The target is a glycosyltransferase from Bacteroides.

Target sequence: MSSNYSVLISVYYKERPLYLKSALDSVLNQTLPPSEIILIKDGPLTAELENVLSSYDTNLLKIIPLPNNLGLSKALNIGLKHCSYEFVARMDTDDICYPYRFEKQVLFFAITSYDRYCGGLCD

Starting minibinder: QSFEDLADYGFAFFKGKNLSKELLEFQRDYLKYLIEMYKNDPGMKEFLEDRLKEVEEKLKKYSQ

All structures and changes in binding described here are computed, and none has been measured.

The first candidate is K17R/F26Y. The binder's loop residue Lys17 hydrogen-bonds through its backbone to the target's Glu86, and Phe26, in helix 2, rests on the target's Phe108 and Phe109. Predicted binding is about flat, so the starting design remains the parent sequence. Arg17 keeps the bond and adds packing on Glu86, while Tyr26 meets the target's Phe109, Thr112 and Arg116. Preserving the charge and the ring probably explains the tolerance.

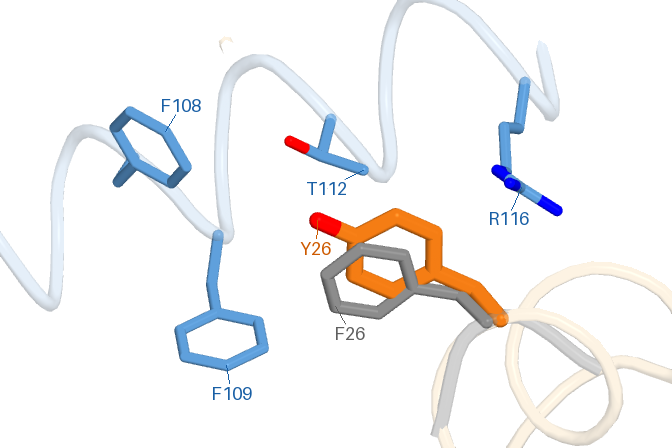
F26Y beside target Phe108, Phe109, Thr112 and Arg116, with the old side chain gray, the new one orange and the target's residues blue. In every panel, a dashed line is a polar contact in that particular model; the text counts only contacts that most of the models share.

In Q1V/A12N, the binder's terminal Gln1 touches target Phe108, and Ala12, in its strand, sits against target Phe87 and Ala89. Of parent and variant, the better predicted binder is the parent. Val1 keeps its contact, and Asn12 adds a hydrogen bond to target Gln105. That bond may not repay placing an amide in a snug, largely nonpolar spot.

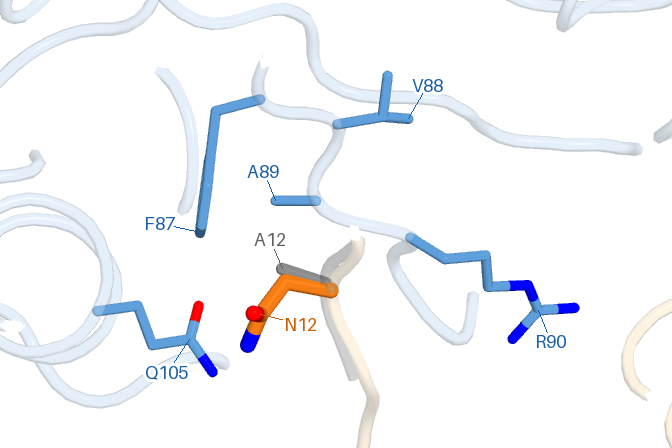
A12N with target Phe87, Ala89 and Gln105.

Y9V/F47H alters the binder's loop residue Tyr9, which touches target Tyr98 and bonds through its backbone to Arg101, and helix 3's Phe47, which lies across target Ser73, Leu76, Asn77 and Leu80. The variant shows greatly reduced predicted binding. No reliable complex emerges, but the smaller, more polar histidine plausibly covers the target's leucines poorly.

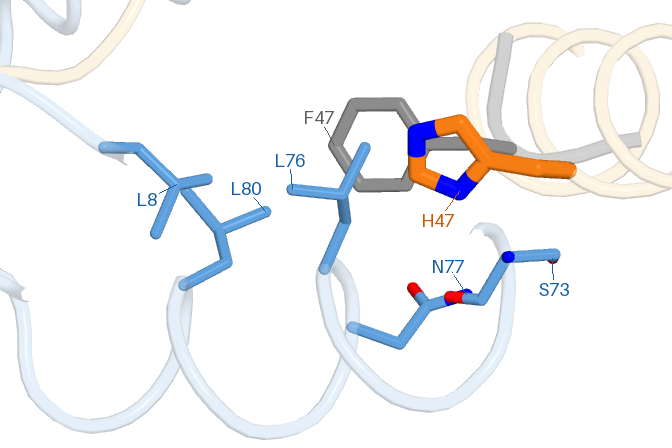
F47H laid onto the parent's pose, near target Leu76, Asn77 and Leu80.

A12V/F47L revisits the binder's alanine against target Phe87 and Ala89 and its ring over target Leu76 and Leu80. The predicted effect is a severe impairment, with no trustworthy pose. Both replacements are hydrophobic, so shape may matter: valine could crowd the strand, and leucine lacks a broad, flat face.

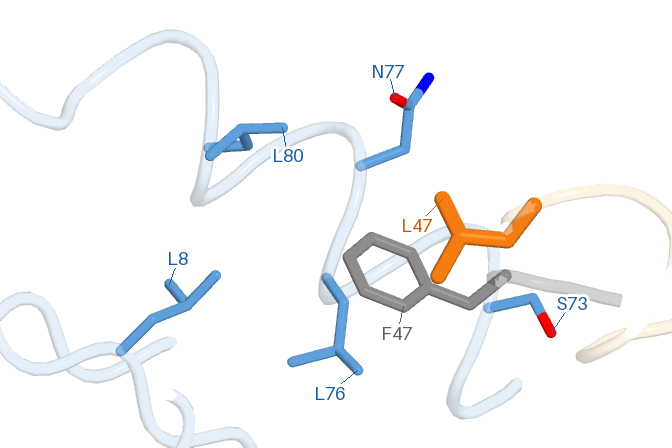
F47L with target Ser73, Leu76, Asn77 and Leu80.

Y9Q/K17S changes two binder loop residues, Tyr9 by target Tyr98 and Arg101, and Lys17 by target Glu86. This binder is a stronger predicted hit and becomes the parent sequence. Both new residues keep the old contacts. Binder Ala12 now reaches target Gln105, while binder Lys15 loses its contacts with target Val88 and the Leu80 backbone. These shifts do not clearly explain the gain.

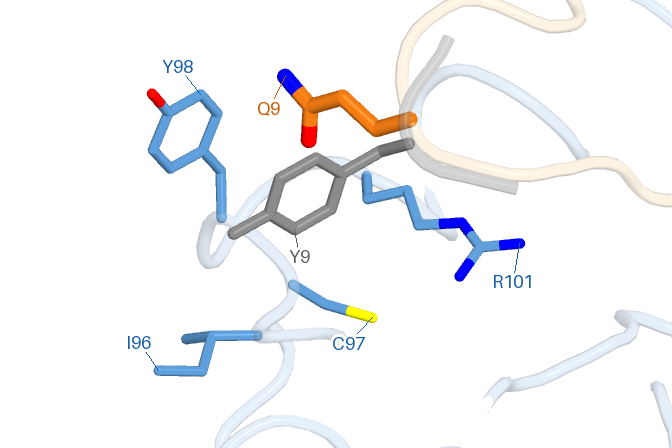
Y9Q with target Tyr98 and Arg101.

K15S/L23S replaces the binder's Lys15, which follows the strand, packs against target Leu80 and Glu86 and bonds to the Cys83 backbone, and helix 2's Leu23, which touches target Ser113. The change is predicted to hurt binding. Ser15 bonds only to the Glu86 backbone, Ser23 bonds to Ser113, and binder Gly16 and Ser17 release Glu86. Serine probably lacks the reach that lets lysine secure this loop.

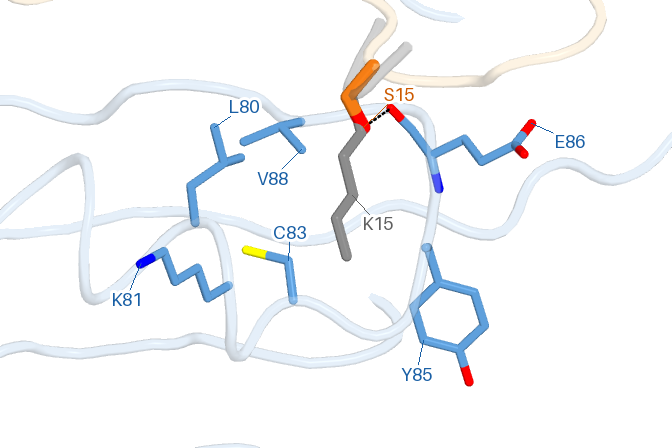
K15S with target Leu80, Cys83 and Glu86.

L19K/F47R puts positive charges at the binder's Leu19, a loop residue against target Glu86, and Phe47, over the target's Leu76 and Leu80. Predicted binding is sharply down against the parent sequence. The binder cannot be placed with confidence, and burying arginine against leucines is a likely cost.

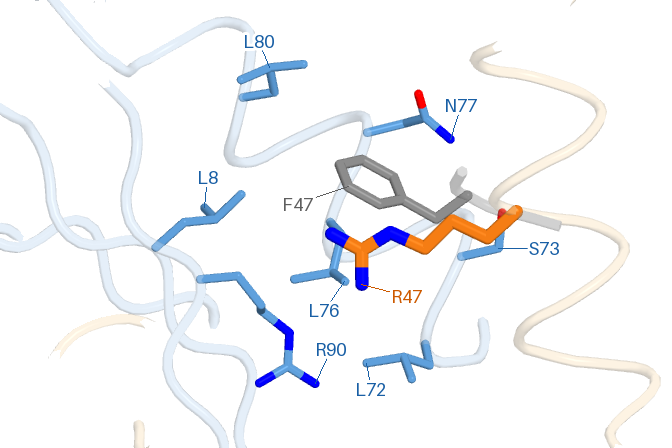
F47R laid onto the parent's pose, near target Leu76, Asn77 and Leu80.

Q9D/N18Q edits the binder's Gln9, beside target Tyr98 and Arg101, and loop residue Asn18, which only grazes target Glu86. Of the two sequences, the parent is expected to bind better. Asp9 keeps the backbone bond and packs against Arg101, but Gln18 finds no lasting partner, and binder Leu19 and Glu22 leave target Glu86 and Arg116. An acid near arginine seems insufficient to offset such losses.

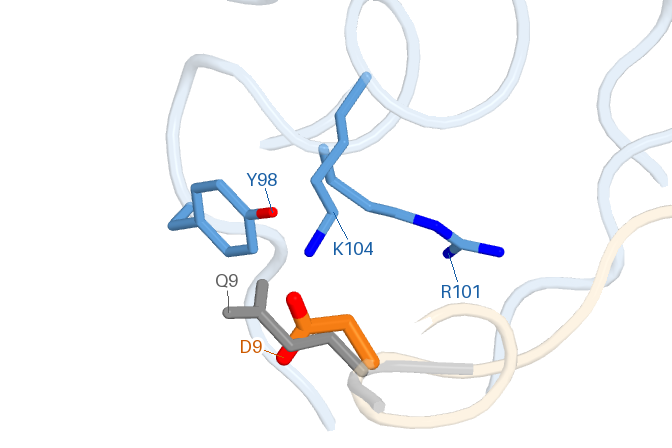
Q9D with target Tyr98, Arg101 and Lys104.

F26S/F47L removes two binder rings: Phe26, now against target Phe108, Phe109, Thr112 and Arg116, and Phe47, on the target helix bearing Leu76 and Leu80. The variant shows far weaker predicted binding and no dependable pose. Shrinking both side chains probably leaves two separate hydrophobic patches underfilled.

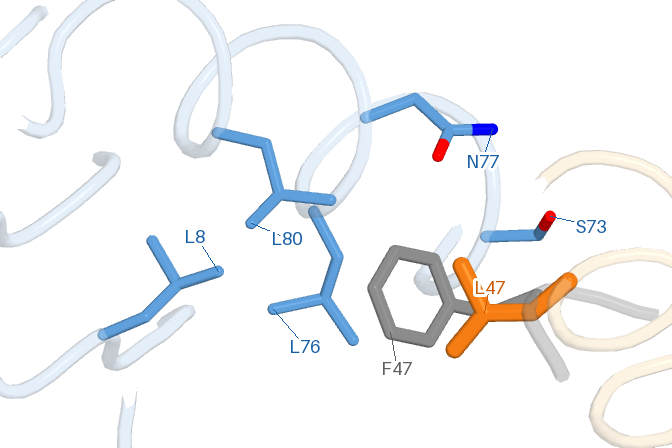
F47L with target Ser73, Leu76, Asn77 and Leu80.

Q9I/E46Q changes the binder's Gln9, whose backbone bonds to target Arg101, and helix 3's Glu46, which touches target Ser73. The result is a predicted impairment. Gln46 keeps its contact, but Ile9 moves to target Lys104, Gln105 and Phe108. The Arg101 bond disappears, as does binder Leu6's bond to Gln105, suggesting that the branched side chain displaces the loop.

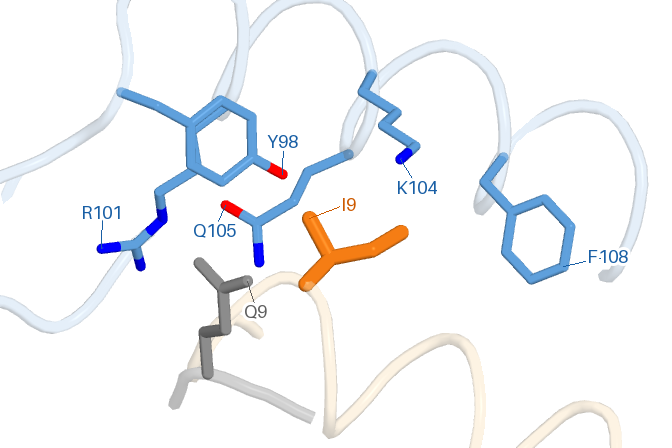
Q9I with the old binder laid onto the new pose, near target Arg101, Lys104, Gln105 and Phe108.

L6M/A12E involves the binder's Leu6, in helix 1 against target Gln105, Phe108 and Phe109, and Ala12, now against target Ala89, Gln105 and Phe109. This binder is a much weaker predicted hit than the parent. No credible pose is found. Methionine is a mild substitution, so a bulky charge at position 12 is the likelier cause, though neither edit is tested alone.

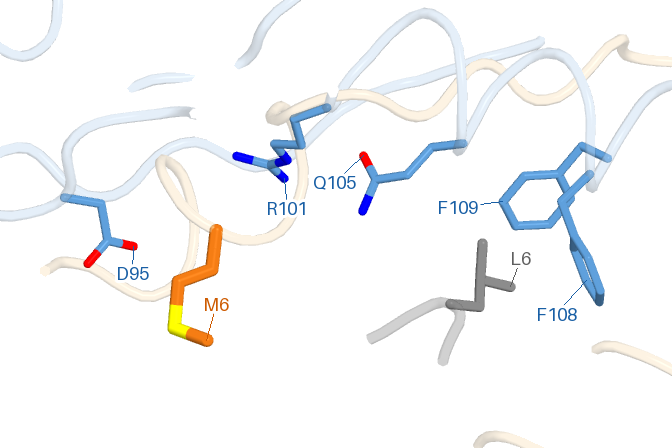
L6M laid onto the parent's pose, near target Gln105, Phe108 and Phe109.

Q9Y/L23H restores tyrosine at the binder's Gln9, next to target Tyr98 and Arg101, and replaces Leu23, against target Ser113. The change hurts predicted binding. Tyr9 keeps only the Arg101 bond, and His23 hydrogen-bonds to Ser113 while binder Leu19 and Glu22 lose their contacts. As with serine, a polar bond at position 23 may be a poor trade for leucine's fit.

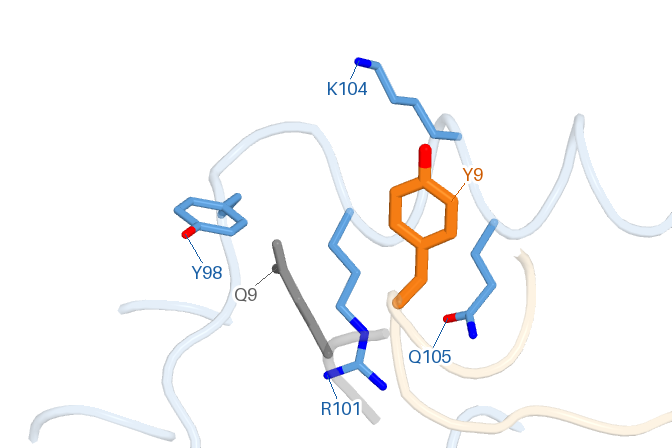
Q9Y with target Tyr98, Arg101 and Gln105.

L19I/S20H edits the binder loop before helix 2, where Leu19 leans on target Glu86 and Ser20 brushes target Tyr117. Predicted binding is far down, and the pose becomes uncertain. Such light contacts do not explain the drop, though the edits may disturb the loop's shape.

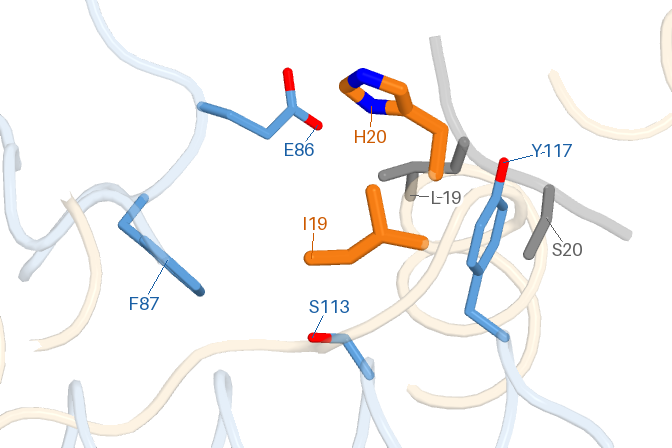
L19I/S20H laid onto the parent's pose, near target Glu86, Phe87, Ser113 and Tyr117.

S2V/L23V changes the binder's Ser2, in helix 1 and just within reach of target Phe108, and Leu23, against target Ser113. The better predicted binder of the pair is the parent sequence. Val2 gains target Thr112, but Val23 nearly loses Ser113, and binder Leu6 and Ala12 leave target Gln105. Valine seems too short for position 23, and it also suits helices less well.

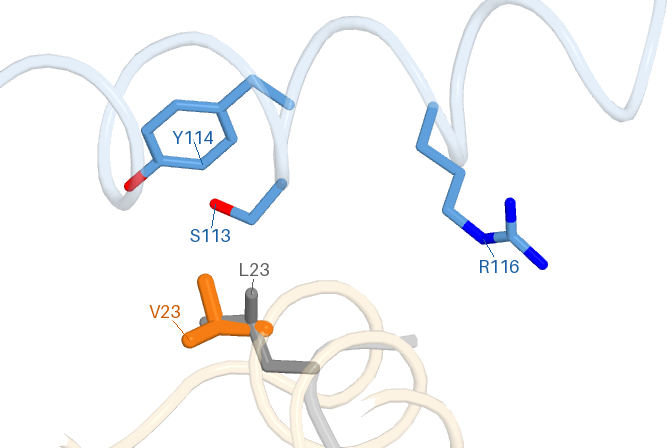
L23V with target Ser113, Tyr114 and Arg116.

F11L/Y30F edits the binder's Phe11, which precedes the strand, packs against target Arg90 and makes backbone bonds to Arg90 and Arg101, and helix 2's Tyr30, against target Phe109. The variant shows improved predicted binding and becomes the parent sequence. Both positions keep their contacts, while binder Asp5 and Leu6 gain target Phe108 and Thr112, respectively. Leucine may fit more easily, or dropping the hydroxyl may suit Phe109; the two cannot be separated.

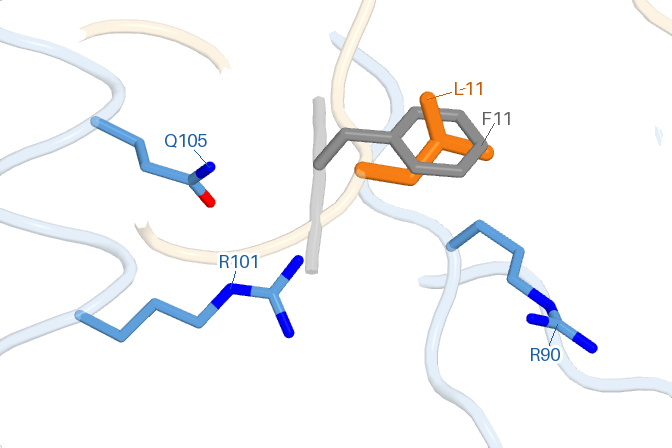
F11L with target Arg90, Arg101 and Gln105.

A12T/D50T replaces the binder's Ala12, against target Phe87, Ala89 and Phe109, and helix 3's Asp50, hydrogen-bonded to target Asn77. A large impairment is predicted, with no reliable placement. Threonine may crowd the strand site and could also forfeit the Asn77 bond.

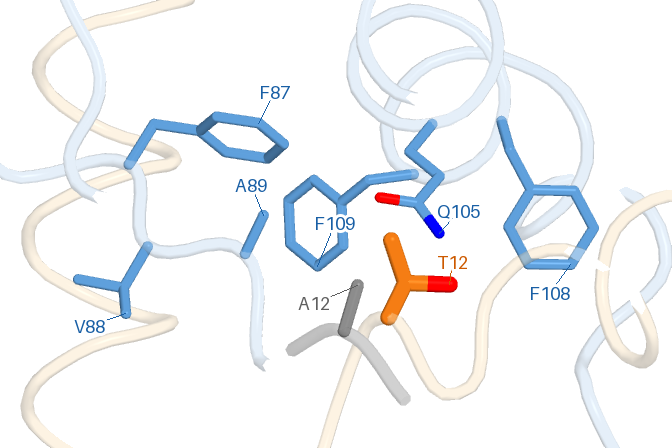
A12T with target Phe87, Ala89, Gln105 and Phe109.

L11P/L23Y changes the binder's Leu11, bonded to target Arg90 and Arg101, and Leu23, now touching target Ser113 and Cys118. This binder is a far weaker predicted hit. Pro11 holds Arg90 but loses Arg101, and Tyr23 keeps only Ser113. Proline's rigid ring may distort the approach to the strand, and tyrosine may be too bulky for leucine's place.

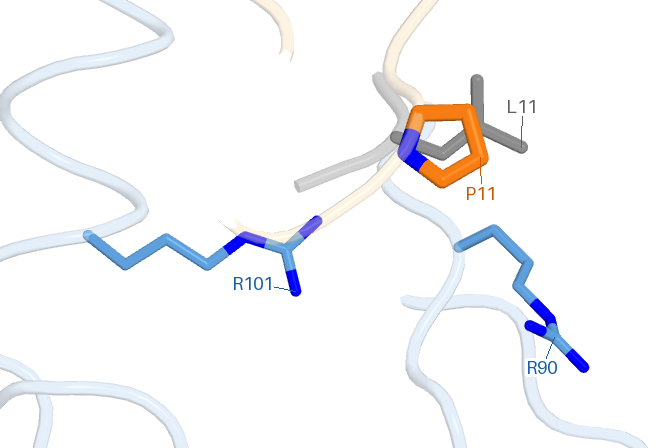
L11P with target Arg90 and Arg101.

A12M/F47Q edits the binder's Ala12, against target Phe87, Ala89 and Phe109, and Phe47, over target Leu76 and Leu80. The change is predicted to hurt binding badly. No convincing complex forms, plausibly because methionine overfills one site while glutamine brings polarity to the other.

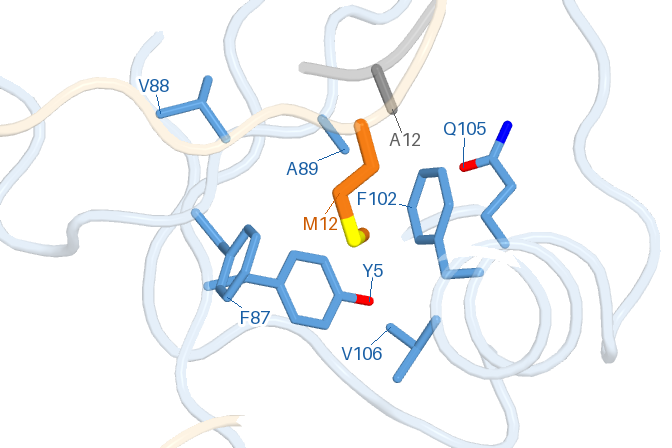
A12M with target Phe87, Ala89, Phe102 and Gln105.

The best design carries Y9Q/F11L/K17S/Y30F. It has a confidently modelled interface and is predicted to bind far better than the starting design.

Final sequence: QSFEDLADQGLAFFKGSNLSKELLEFQRDFLKYLIEMYKNDPGMKEFLEDRLKEVEEKLKKYSQ

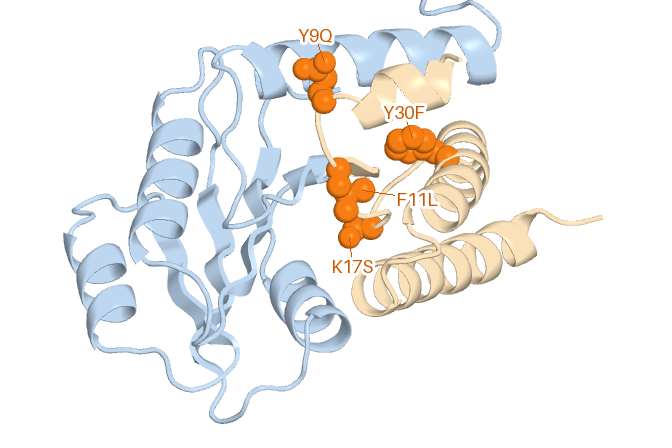
The whole final complex, with the target pale blue, the binder pale orange and side chains that differ from the start as orange spheres.

The predictions favor a binder whose residues 11 to 15 pair backbone to backbone with the target's Arg90, Val88 and Glu86, flanked by hydrophobic packing. On one side, binder Phe47 covers target Leu76 and Leu80 while binder Asp50 and Arg51 bond to target Asn77. On the other, binder Leu6, Phe14, Phe26 and Phe30 gather around target Phe109.

Because edits come in pairs, individual preferences are inferences. The clearest are a small alanine at binder position 12 and phenylalanine at 47, since every candidate replacing either is predicted to bind worse. The models also favor glutamine at 9, leucine at 11, 19 and 23, a long lysine at 15, serine at 17, an aromatic ring at 26 and phenylalanine at 30. They argue against bulk or charge at 12, polar or non-aromatic residues at 47, proline at 11, and giving up close packing for an extra hydrogen bond.